The starting design is a nanobody that rests against a mostly helical surface of its target, a PCI domain-containing protein from flowering plants (Mesangiospermae). All structures and outcomes here are computed predictions, untested by experiment.

Target: MDPKLTEVAQLFERFKAAFVRNDFDTCSNFLSQLKVKLTEFGSLPPLFQDTPNAVKELTLARDIYEHAVVLSVKIEDQDAFERDFFQLKSYYVDARYVINCLN

Starting binder: QVQLQESGGGLVQAGGSLRLSCAVSGIIFSLVIMYWYRQAPGKQRELVAIILVSGLTTYADSAKGRFTISRDNTKNTVYLQMDNLKPEDTAVYYCNADSGNNEYWGQGTQVTVSS

Predicted starting complex, target first:
């Protein structure tokens, strides 16, 4: 497994553990780190580069942003909701972006 | 062609329950966000519930604790279970699908809650 992908996945597992226990300050801290690390993947919107791990990277990033949106609702942060939801919509592409169909 | 078909509306007494369904065709259902909205006469359409691709959900304050959104990707259907219904819940309920680039609406189903 790609080391960068592994690192992001491990950090996301820690985020999810905090998310389940409603530790939203810890969630926000991990989310900030996750967003920075996601910038290292060329397969993600807007570039959509064809990389060896594109499907895994897109799926992981989508899950991260789905959690970010729900976190923004839980903490009642309207600005974060709007920003994160806008980003999340980039990952819901219809049949012409077949990568998500393989999941 | 994308089609959304709501069903399950009707007349129910206050305190009762209804389950709405929205059958979706013409799109890869497992890859879209599904929403329920409602619109009462003379009011703006308002969001009721969202279900994300991962299954994560969120609700408007008016729906929390009483309504449950769910999806069945094997039947290409999203549901809204409505419990402890109140006259204020009387509205036309719409399902909505968002594929990122396109937004699709059903025709709506009437829910009427009598006191």
């Amino acid at each position: 497994m790609d080391p960068k992908l592994t690192e992001v996945a491990q950090l996301f597992e820690r985020f999810k553990a905090a998310f389940v226990r409603n530790d939203f300050d810890t969630c926000s801290n991990f989310l900030s780190q996750l967003k920075v690390k996601l910038t290292e993947f060329g397969s993600l919107p807007p570039l959509f580069q064809d990389t060896p791990n594109a499907v895994k990277e897109l799926t992981l990033a989508r899950d991260i942003y789905e959690h970010a949106v729900v976190l923004s609702v839980k903490i009642e942060d309207q600005d974060a909701f709007e920003r994160d939801f806008f980003q999340l919509k980039s990952y819901y592409v219809d049949a012409r972006y077949v990568i998500n169909c393989l999941n | 062609q994308v089609q959304l078909q709501e069903s399950g509306g009707g007349l129910v007494q206050a305190g009762g329950s209804l389950r709405l369904s929205c059958a979706v065709s013409g799109i890869i259902f497992s890859l879209v966000i599904m929403y329920w909205y409602r619109q009462a006469p003379g009011k703006q359409r308002e969001l009721v519930a969202i279900i994300l691709v991962s299954g994560l959900t969120t609700y408007a304050d008016s729906a929390k604790g009483r309504f449950t959104i769910s999806r069945d990707n094997t039947k290409n259907t999203v549901y809204l279970q409505m419990d402890n219904l109140k006259p204020e819940d009387t509205a036309v309920y719409y399902c909505n699908a968002d594929s990122g680039n396109n937004e699709y609406w059903g025709q709506g189903t009437q829910v009427t809650v009598s006191s």

Numbering is sequential along each chain, with no antibody scheme. In the binder's CDR2 loop, Leu52, Val53, Ser54 and Leu56 gather around target Glu66. In CDR1, Ile33 lies against target Phe85 and Tyr92, while in CDR3, Asp98 forms a salt bridge with target Lys89. Each variant makes substitutions in the best binder so far, called the parent, and is compared with it.

## Variant 1

Binder Leu31 grazes target Arg62 and Tyr92, Leu52 and Ser54 meet target Glu66, and Gly100 shares a backbone hydrogen bond with target Tyr92. After Leu31Ile, Leu52Val, Ser54Gln and Gly100Arg, does predicted binding go down?

Result: Yes, sharply, and no reliable pose emerges. Disturbing two hydrogen-bonding sites at once may be responsible.

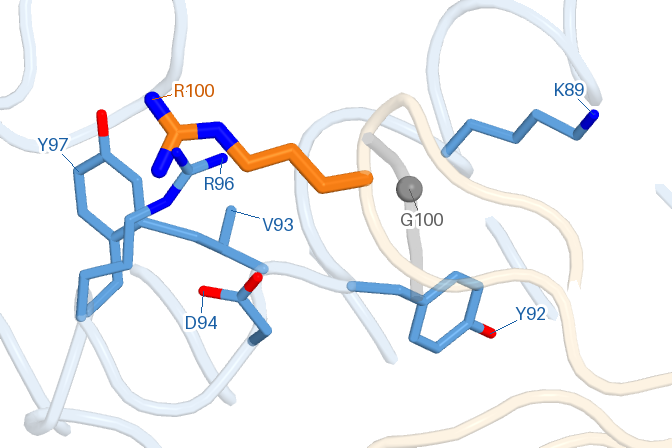
Gly100Arg overlaid on the parent's pose, with the old residue gray, the new orange, and target residues including Lys89, Tyr92 and Val93 blue. Throughout, dashed lines are the polar contacts of just the one model drawn; only those that persist from model to model count as bonds in the text.

## Variant 2

Binder Val53 contacts target Arg62, Glu66 and Tyr92, Asp98 pairs with target Lys89, and Leu31 and Asn101 brush target Tyr92. Do Leu31Tyr, Val53Ala, Asp98Glu and Asn101Tyr improve the modelled fit?

Result: No, predicted binding worsens greatly, and the binder cannot be placed with confidence. Alanine may give up useful packing, though any of the four could contribute.

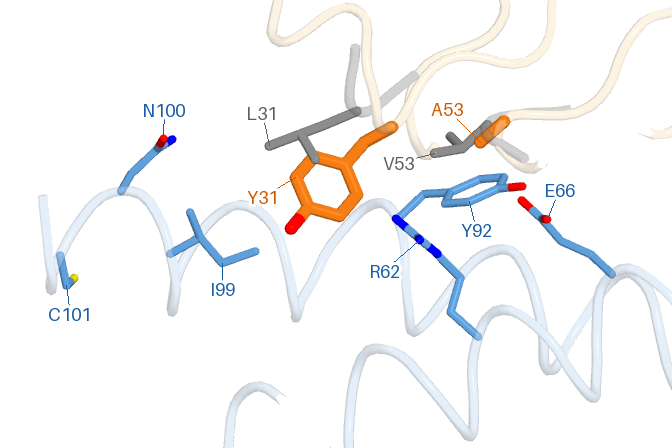
Val53Ala and Leu31Tyr with target Arg62, Glu66 and Tyr92.

## Variant 3

Binder Leu56 lies against target Glu66, His67 and Val70, Gly100 bonds to target Tyr92, Tyr35 skims target Phe85, and Ile28 has no steady partner. Do Ile28Leu, Tyr35Lys, Leu56Ile and Gly100Asp push predicted affinity up or down?

Result: Far down, with no dependable pose. Placing two new charges near aromatic target residues is one possible cost.

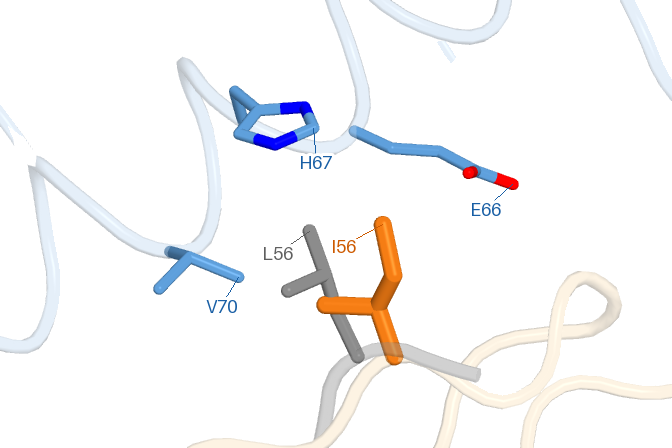
Leu56Ile with target Glu66, His67 and Val70.

## Variant 4

Binder Ser54 hydrogen-bonds to target Glu66, and Gly100 to target Tyr92. Would you expect Ser54Phe and Gly100Ala to loosen the binder's hold?

Result: Yes, the predicted hold loosens greatly, leaving the pose uncertain. Phenylalanine has no hydroxyl to offer the glutamate, and alanine may restrict a backbone that glycine leaves flexible.

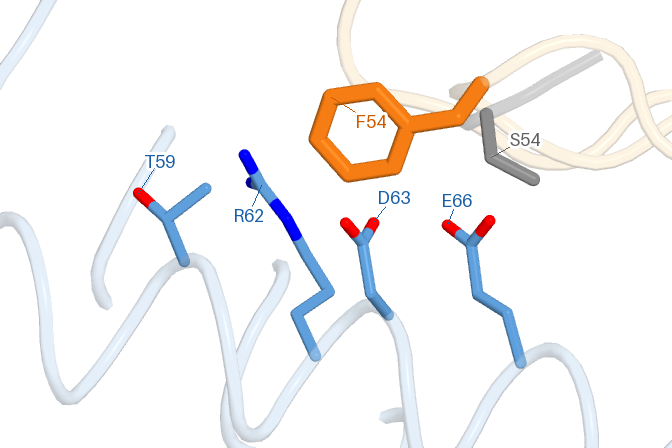
Ser54Phe with target Arg62, Asp63 and Glu66.

## Variant 5

Binder Thr58, in CDR2, only just reaches target Val73. Briefly, what does Thr58Ile do to predicted binding?

Result: It improves it greatly, and this variant becomes the parent. Ile58 settles against target Val70 and Val73, although binder Val53 loses its packing with target Arg62. Exchanging a hydroxyl for more hydrocarbon probably suits these two nonpolar valines, which lie about one helical turn apart.

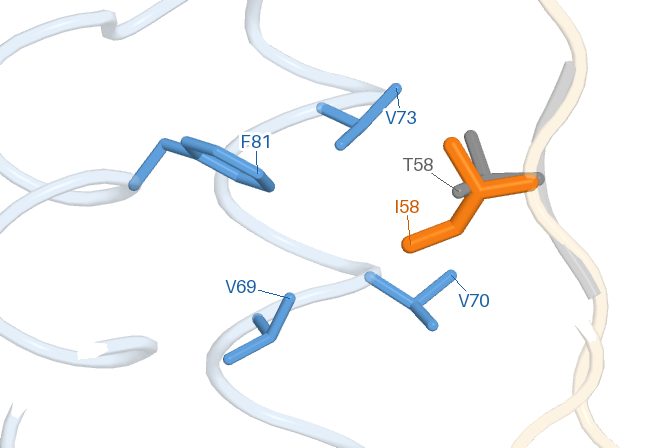
Thr58Ile with target Val69, Val70, Val73 and Phe81.

## Variant 6

In this parent, Asn101 of CDR3 rests on target Val93. After Asn101Ile, does predicted binding go down?

Result: No, it stays about level, and the parent is kept. Ile101 merely brushes target Asp94, and binder Tyr35 loses its packing with target Phe85. The added hydrocarbon apparently finds little to cover.

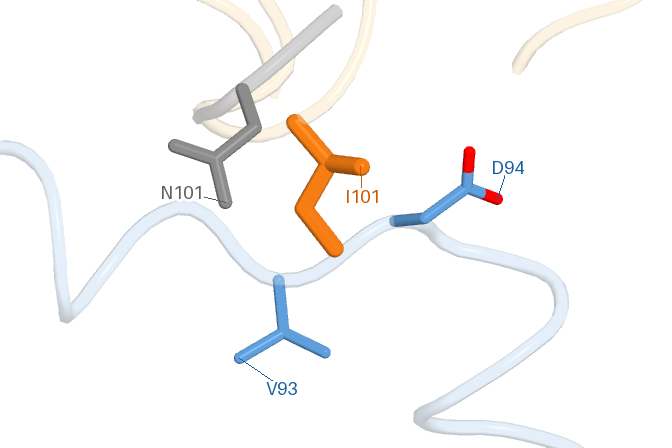
Asn101Ile with target Val93 and Asp94.

## Variant 7

Binder Tyr35 meets target Phe85, Val53 and Ser54 hydrogen-bond to target Glu66, and Asp98 pairs with target Lys89. Do Tyr35Trp, Val53Ile, Ser54Asp and Asp98Leu improve complementarity?

Result: No, predicted binding is much worse, and no trustworthy pose remains. Asp54 would put a negative charge beside the target's glutamate, while Leu98 cannot form a salt bridge, so electrostatics may suffer at both sites.

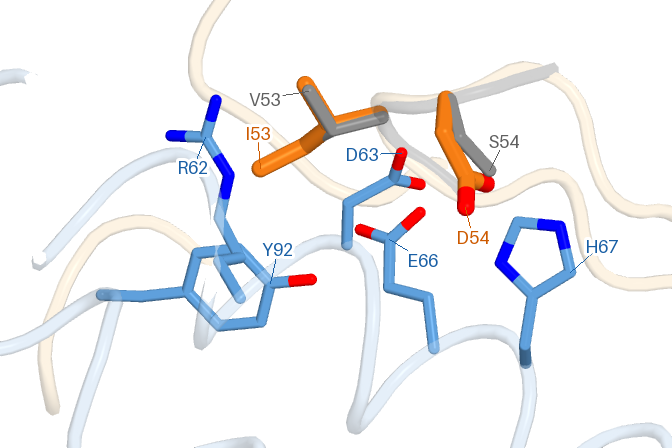
Ser54Asp and Val53Ile overlaid on the parent's pose, with target Arg62, Glu66 and Tyr92.

## Variant 8

Binder Leu52 leans on target Glu66, and Ser99 grazes target Tyr92. In your opinion, do Leu52Phe and Ser99Val push predicted affinity up or down?

Result: Up, and both carry forward. Phe52 touches target Glu66, Val69, Val70 and Leu88, while Val99 still only grazes target Tyr92. Binder Val53 trades target Tyr92 for Arg62, and binder Leu56 stops packing against target Glu66. The ring's reach into a hydrophobic patch is the likelier source of the gain, though neither substitution is tested alone.

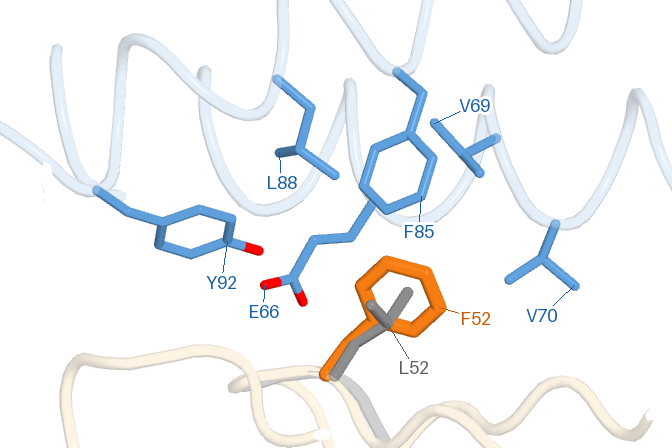
Leu52Phe with target Glu66, Val69, Val70 and Leu88.

## Variant 9

Binder Val32 has no steady contact, Val53 meets target Arg62 and Glu66, Asp98 pairs with target Lys89, and Gly100 skims target Tyr92 and Val93. Would you expect Val32Tyr, Val53Ala, Asp98Glu and Gly100Arg to loosen the hold?

Result: Yes, the modelled hold loosens. Tyr32 gains packing with target Tyr92, Glu98 keeps the salt bridge, and Arg100 makes only glancing contacts. Ala53 retains its backbone hydrogen bond but loses target Arg62, which may outweigh the added contacts.

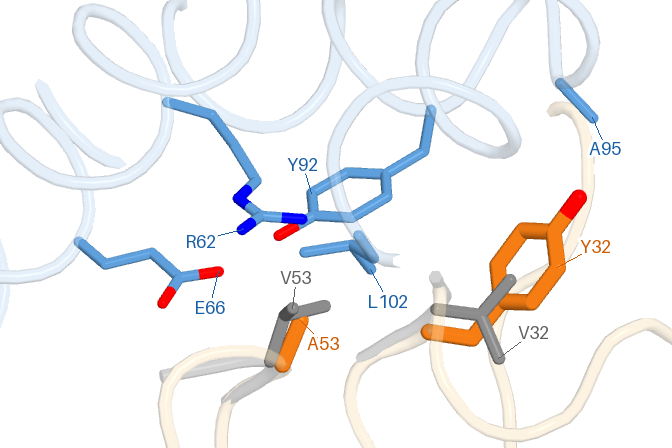
Val53Ala and Val32Tyr with target Arg62, Glu66 and Tyr92.

## Variant 10

Binder Asn101 now touches target Val93 only lightly. In short, how does Asn101Ser affect predicted binding?

Result: It has essentially no effect, so the parent stays. Ser101 makes the same faint contact, and binder Phe52 picks up target Phe85. One small polar side chain seems as good as the other at this edge.

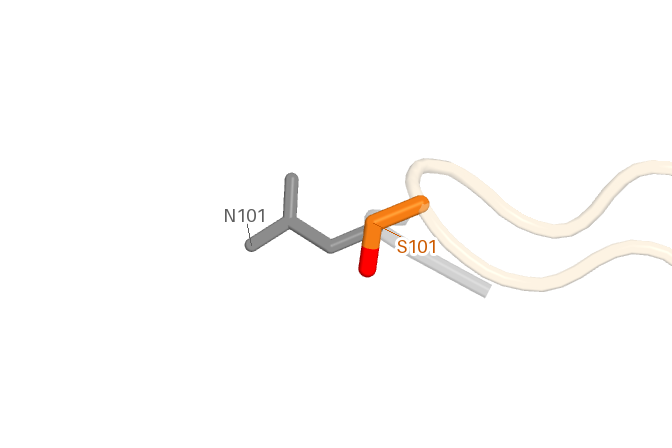
Asn101Ser, with no target residue close enough to be drawn.

## Variant 11

Binder Leu31 meets target Val98, Tyr35 meets target Phe85, Ile50 has no steady partner, and Phe52 covers the patch around target Val70. After Leu31Pro, Tyr35Leu, Ile50Leu and Phe52Ser, does predicted binding fall?

Result: Yes, steeply, with no convincing pose. Removing two aromatic rings probably strips away packing, and proline may distort CDR1.

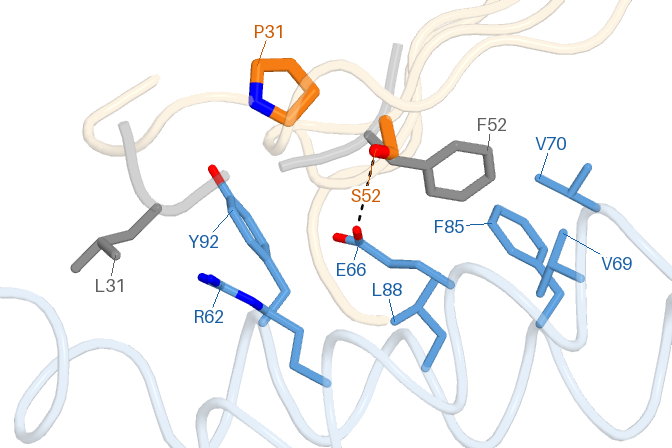
Phe52Ser and Leu31Pro with target Glu66, Val70, Leu88 and Tyr92.

## Variant 12

Binder Asn101 still brushes target Val93. Does Asn101Ile improve complementarity in a parent that now carries Phe52 and Val99?

Result: No, predicted binding worsens. Ile101 does press against target Val93, but target Phe85 loses binder Ile33 while gaining binder Phe52. That rearrangement may cost more than the new contact returns. The same substitution is neutral in variant 6, so its surroundings appear to matter.

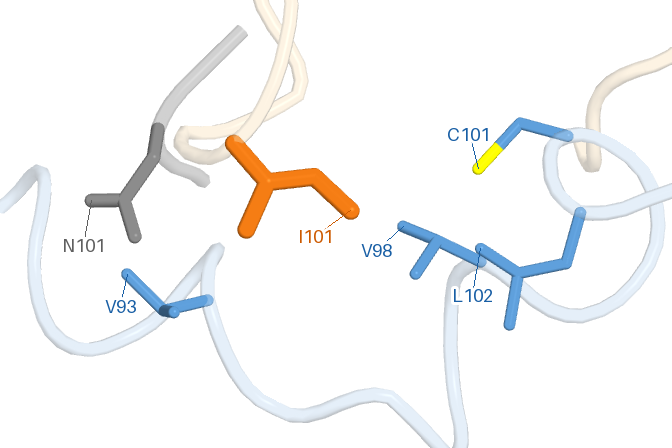
Asn101Ile with target Val93, Val98 and Leu102.

## Variant 13

Binder Phe52 spans target Glu66, Val69, Val70 and Leu88, while binder Val32 makes no lasting contact. Which way do you think Val32Thr and Phe52Ile push predicted affinity?

Result: Far down, and the binder's placement becomes unreliable. A shorter, branched isoleucine probably cannot cover the surface that the ring does, although Thr32 may share the blame.

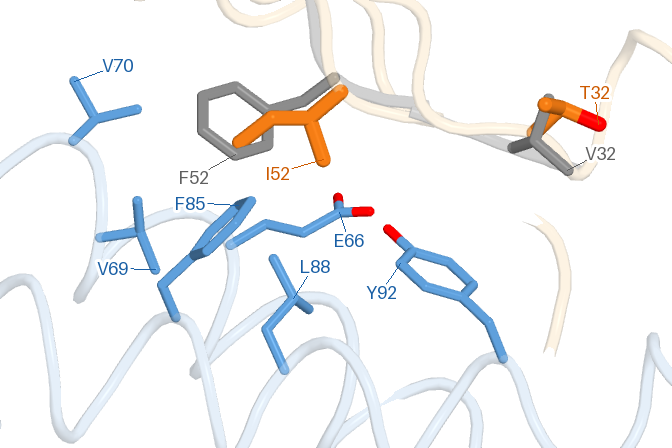
Phe52Ile and Val32Thr with target Val69, Val70, Phe85 and Leu88.

## Variant 14

Binder Leu56 sits against target His67 and Val70, and binder Ile58 against target Val70 and Val73. Would you expect Leu56Phe and Ile58Val to loosen the hold?

Result: Yes, the predicted hold is far looser, with no settled pose. Both positions remain hydrophobic, which suggests that shape matters: Phe56 may crowd the helix while Val58 falls short of it.

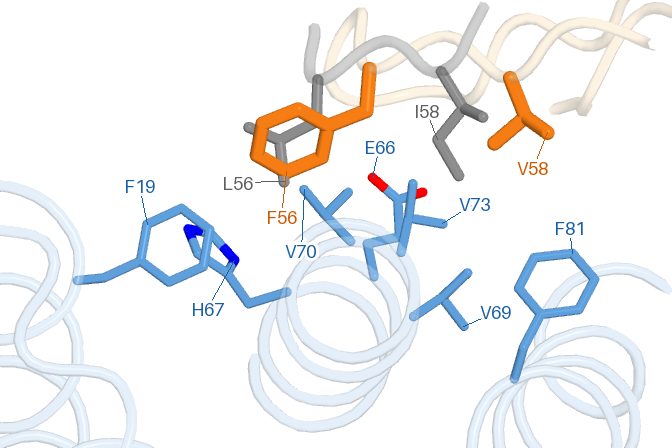
Leu56Phe and Ile58Val with target His67, Val70 and Val73.

## Variant 15

Binder Leu31 touches target Val98, Ile33 touches target Phe85 and Tyr92, Phe52 covers the hydrophobic patch, and Ser54 bonds to target Glu66. Briefly, what do Leu31Phe, Ile33Val, Phe52Leu and Ser54Arg do to predicted binding?

Result: They impair it severely, and no clear pose is found. Returning to Leu52 presumably surrenders packing, and arginine, despite a charge that complements glutamate, may be too long to replace serine.

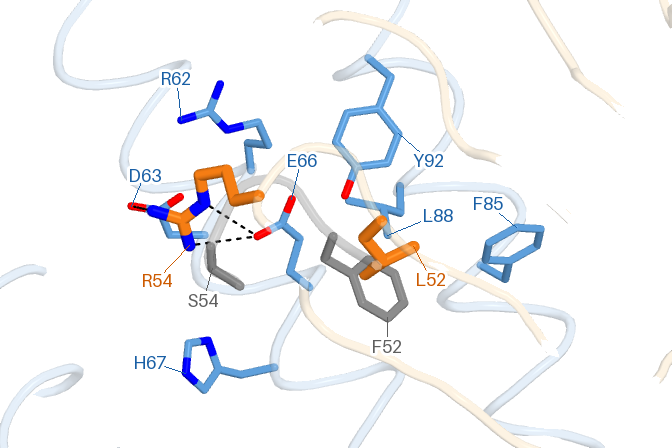
Phe52Leu and Ser54Arg with target Arg62, Asp63, Glu66 and Leu88.

## Variant 16

Binder Val99 grazes target Tyr92 and Asn101 grazes target Val93, while the binder's Phe29 and Glu103 have no steady contacts. After Phe29Ile, Val99Asn, Asn101Ile and Glu103Asn, does predicted binding go down?

Result: No, it goes up instead, and all four carry forward. Asn99 skims target Tyr92 and Val93, and the other three make no lasting contact. New packing appears elsewhere, between binder Ile33, Phe52 and Val53 and target Lys89, Phe85 and Tyr92, respectively. The loops may seat better, but the contacts do not reveal which substitution helps.

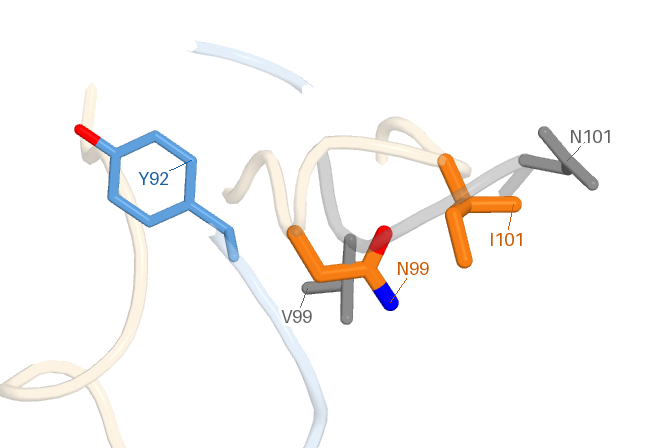
Val99Asn and Asn101Ile with target Tyr92.

## Variant 17

Binder Ile33 nestles among target Phe85, Lys89 and Tyr92, and binder Ile58 covers target Val70 and Val73. Do Ile33Thr and Ile58Leu improve the fit?

Result: No, predicted binding worsens greatly, and the pose shifts. Leu58 still reaches both valines. Thr33 keeps target Tyr92 and adds a hydrogen bond to it, but loses target Phe85 and Lys89. The bond seems a poor trade for that packing, though leucine's different shape may also contribute.

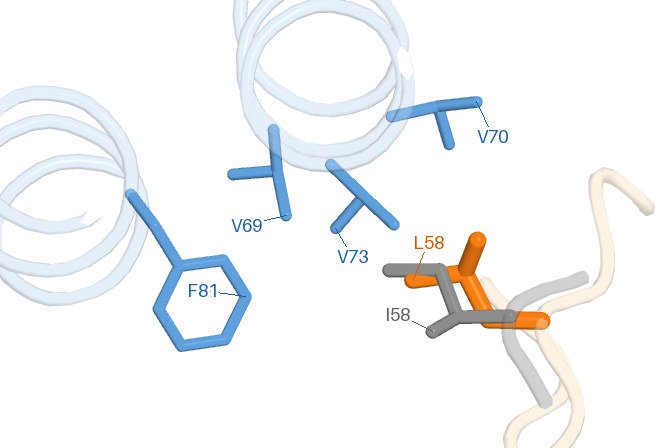
Ile58Leu with target Val69, Val70, Val73 and Phe81.

## Variant 18

Binder Ile33 and Tyr35 share target Phe85, Ser54 bonds to target Glu66, and Asp98 pairs with target Lys89. Would you say Ile33Val, Tyr35Ile, Ser54Pro and Asp98Thr push predicted affinity up or down?

Result: Far down, without a credible pose. Proline has neither a hydroxyl nor a backbone NH, and threonine has no charge, so both polar anchors probably suffer.

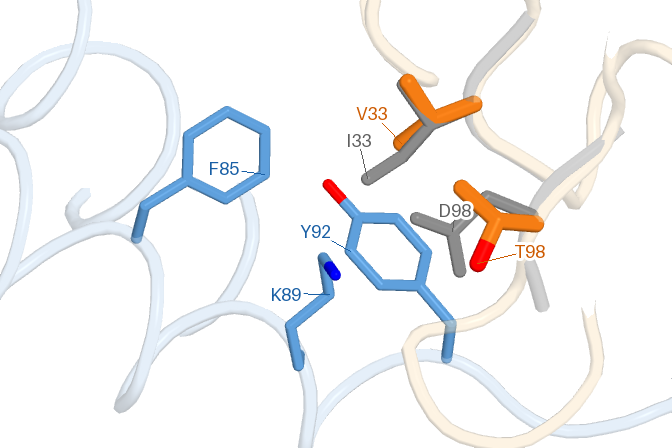
Ile33Val and Asp98Thr overlaid on the parent's pose, with target Phe85, Lys89 and Tyr92.

## What the target wants

The best design overall is variant 16, with a confidently modelled interface and far better predicted binding than the start. Relative to the starting binder, it carries Phe29Ile, Leu52Phe, Thr58Ile, Ser99Asn, Asn101Ile and Glu103Asn.

Final binder: QVQLQESGGGLVQAGGSLRLSCAVSGIIISLVIMYWYRQAPGKQRELVAIIFVSGLTIYADSAKGRFTISRDNTKNTVYLQMDNLKPEDTAVYYCNADNGINNYWGQGTQVTVSS

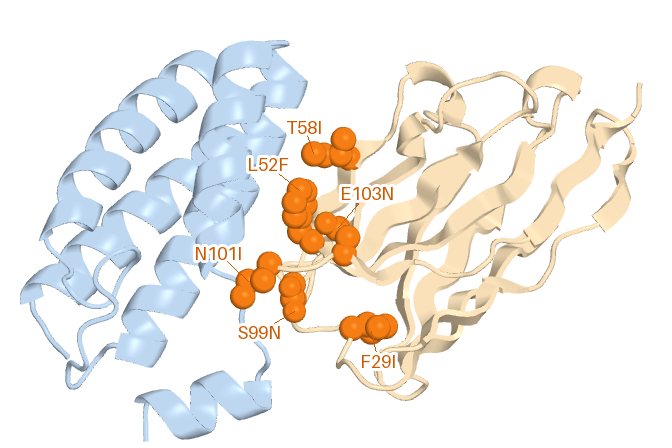
The final complex, with the target pale blue, the binder pale orange, and side chains that differ from the start as orange spheres.

The predictions favor a closely fitted hydrophobic face on CDR2. The clearest case is isoleucine at binder position 58, over target Val70 and Val73. They also favor phenylalanine at 52, reaching target Val70, Phe85 and Leu88, and leucine at 56, against target His67 and Val70. Binder Ile33, Tyr35 and Ile50 complete the packing around target Phe85, while binder Val53 meets target Arg62 and Tyr92.

They also favor keeping two polar anchors: the small hydrogen-bonding Ser54, with the Val53 backbone, at target Glu66, and the acidic Asp98 at target Lys89. Every variant that replaces Ser54 or Asp98 fares worse, although each includes other substitutions.

With the same caution, the predictions argue against smaller or polar side chains at binder positions 33 and 52, alanine at 53, and reshaping Leu56 or Ile58. At the rim, as at binder position 101, an extra contact alone is no reason to expect tighter binding.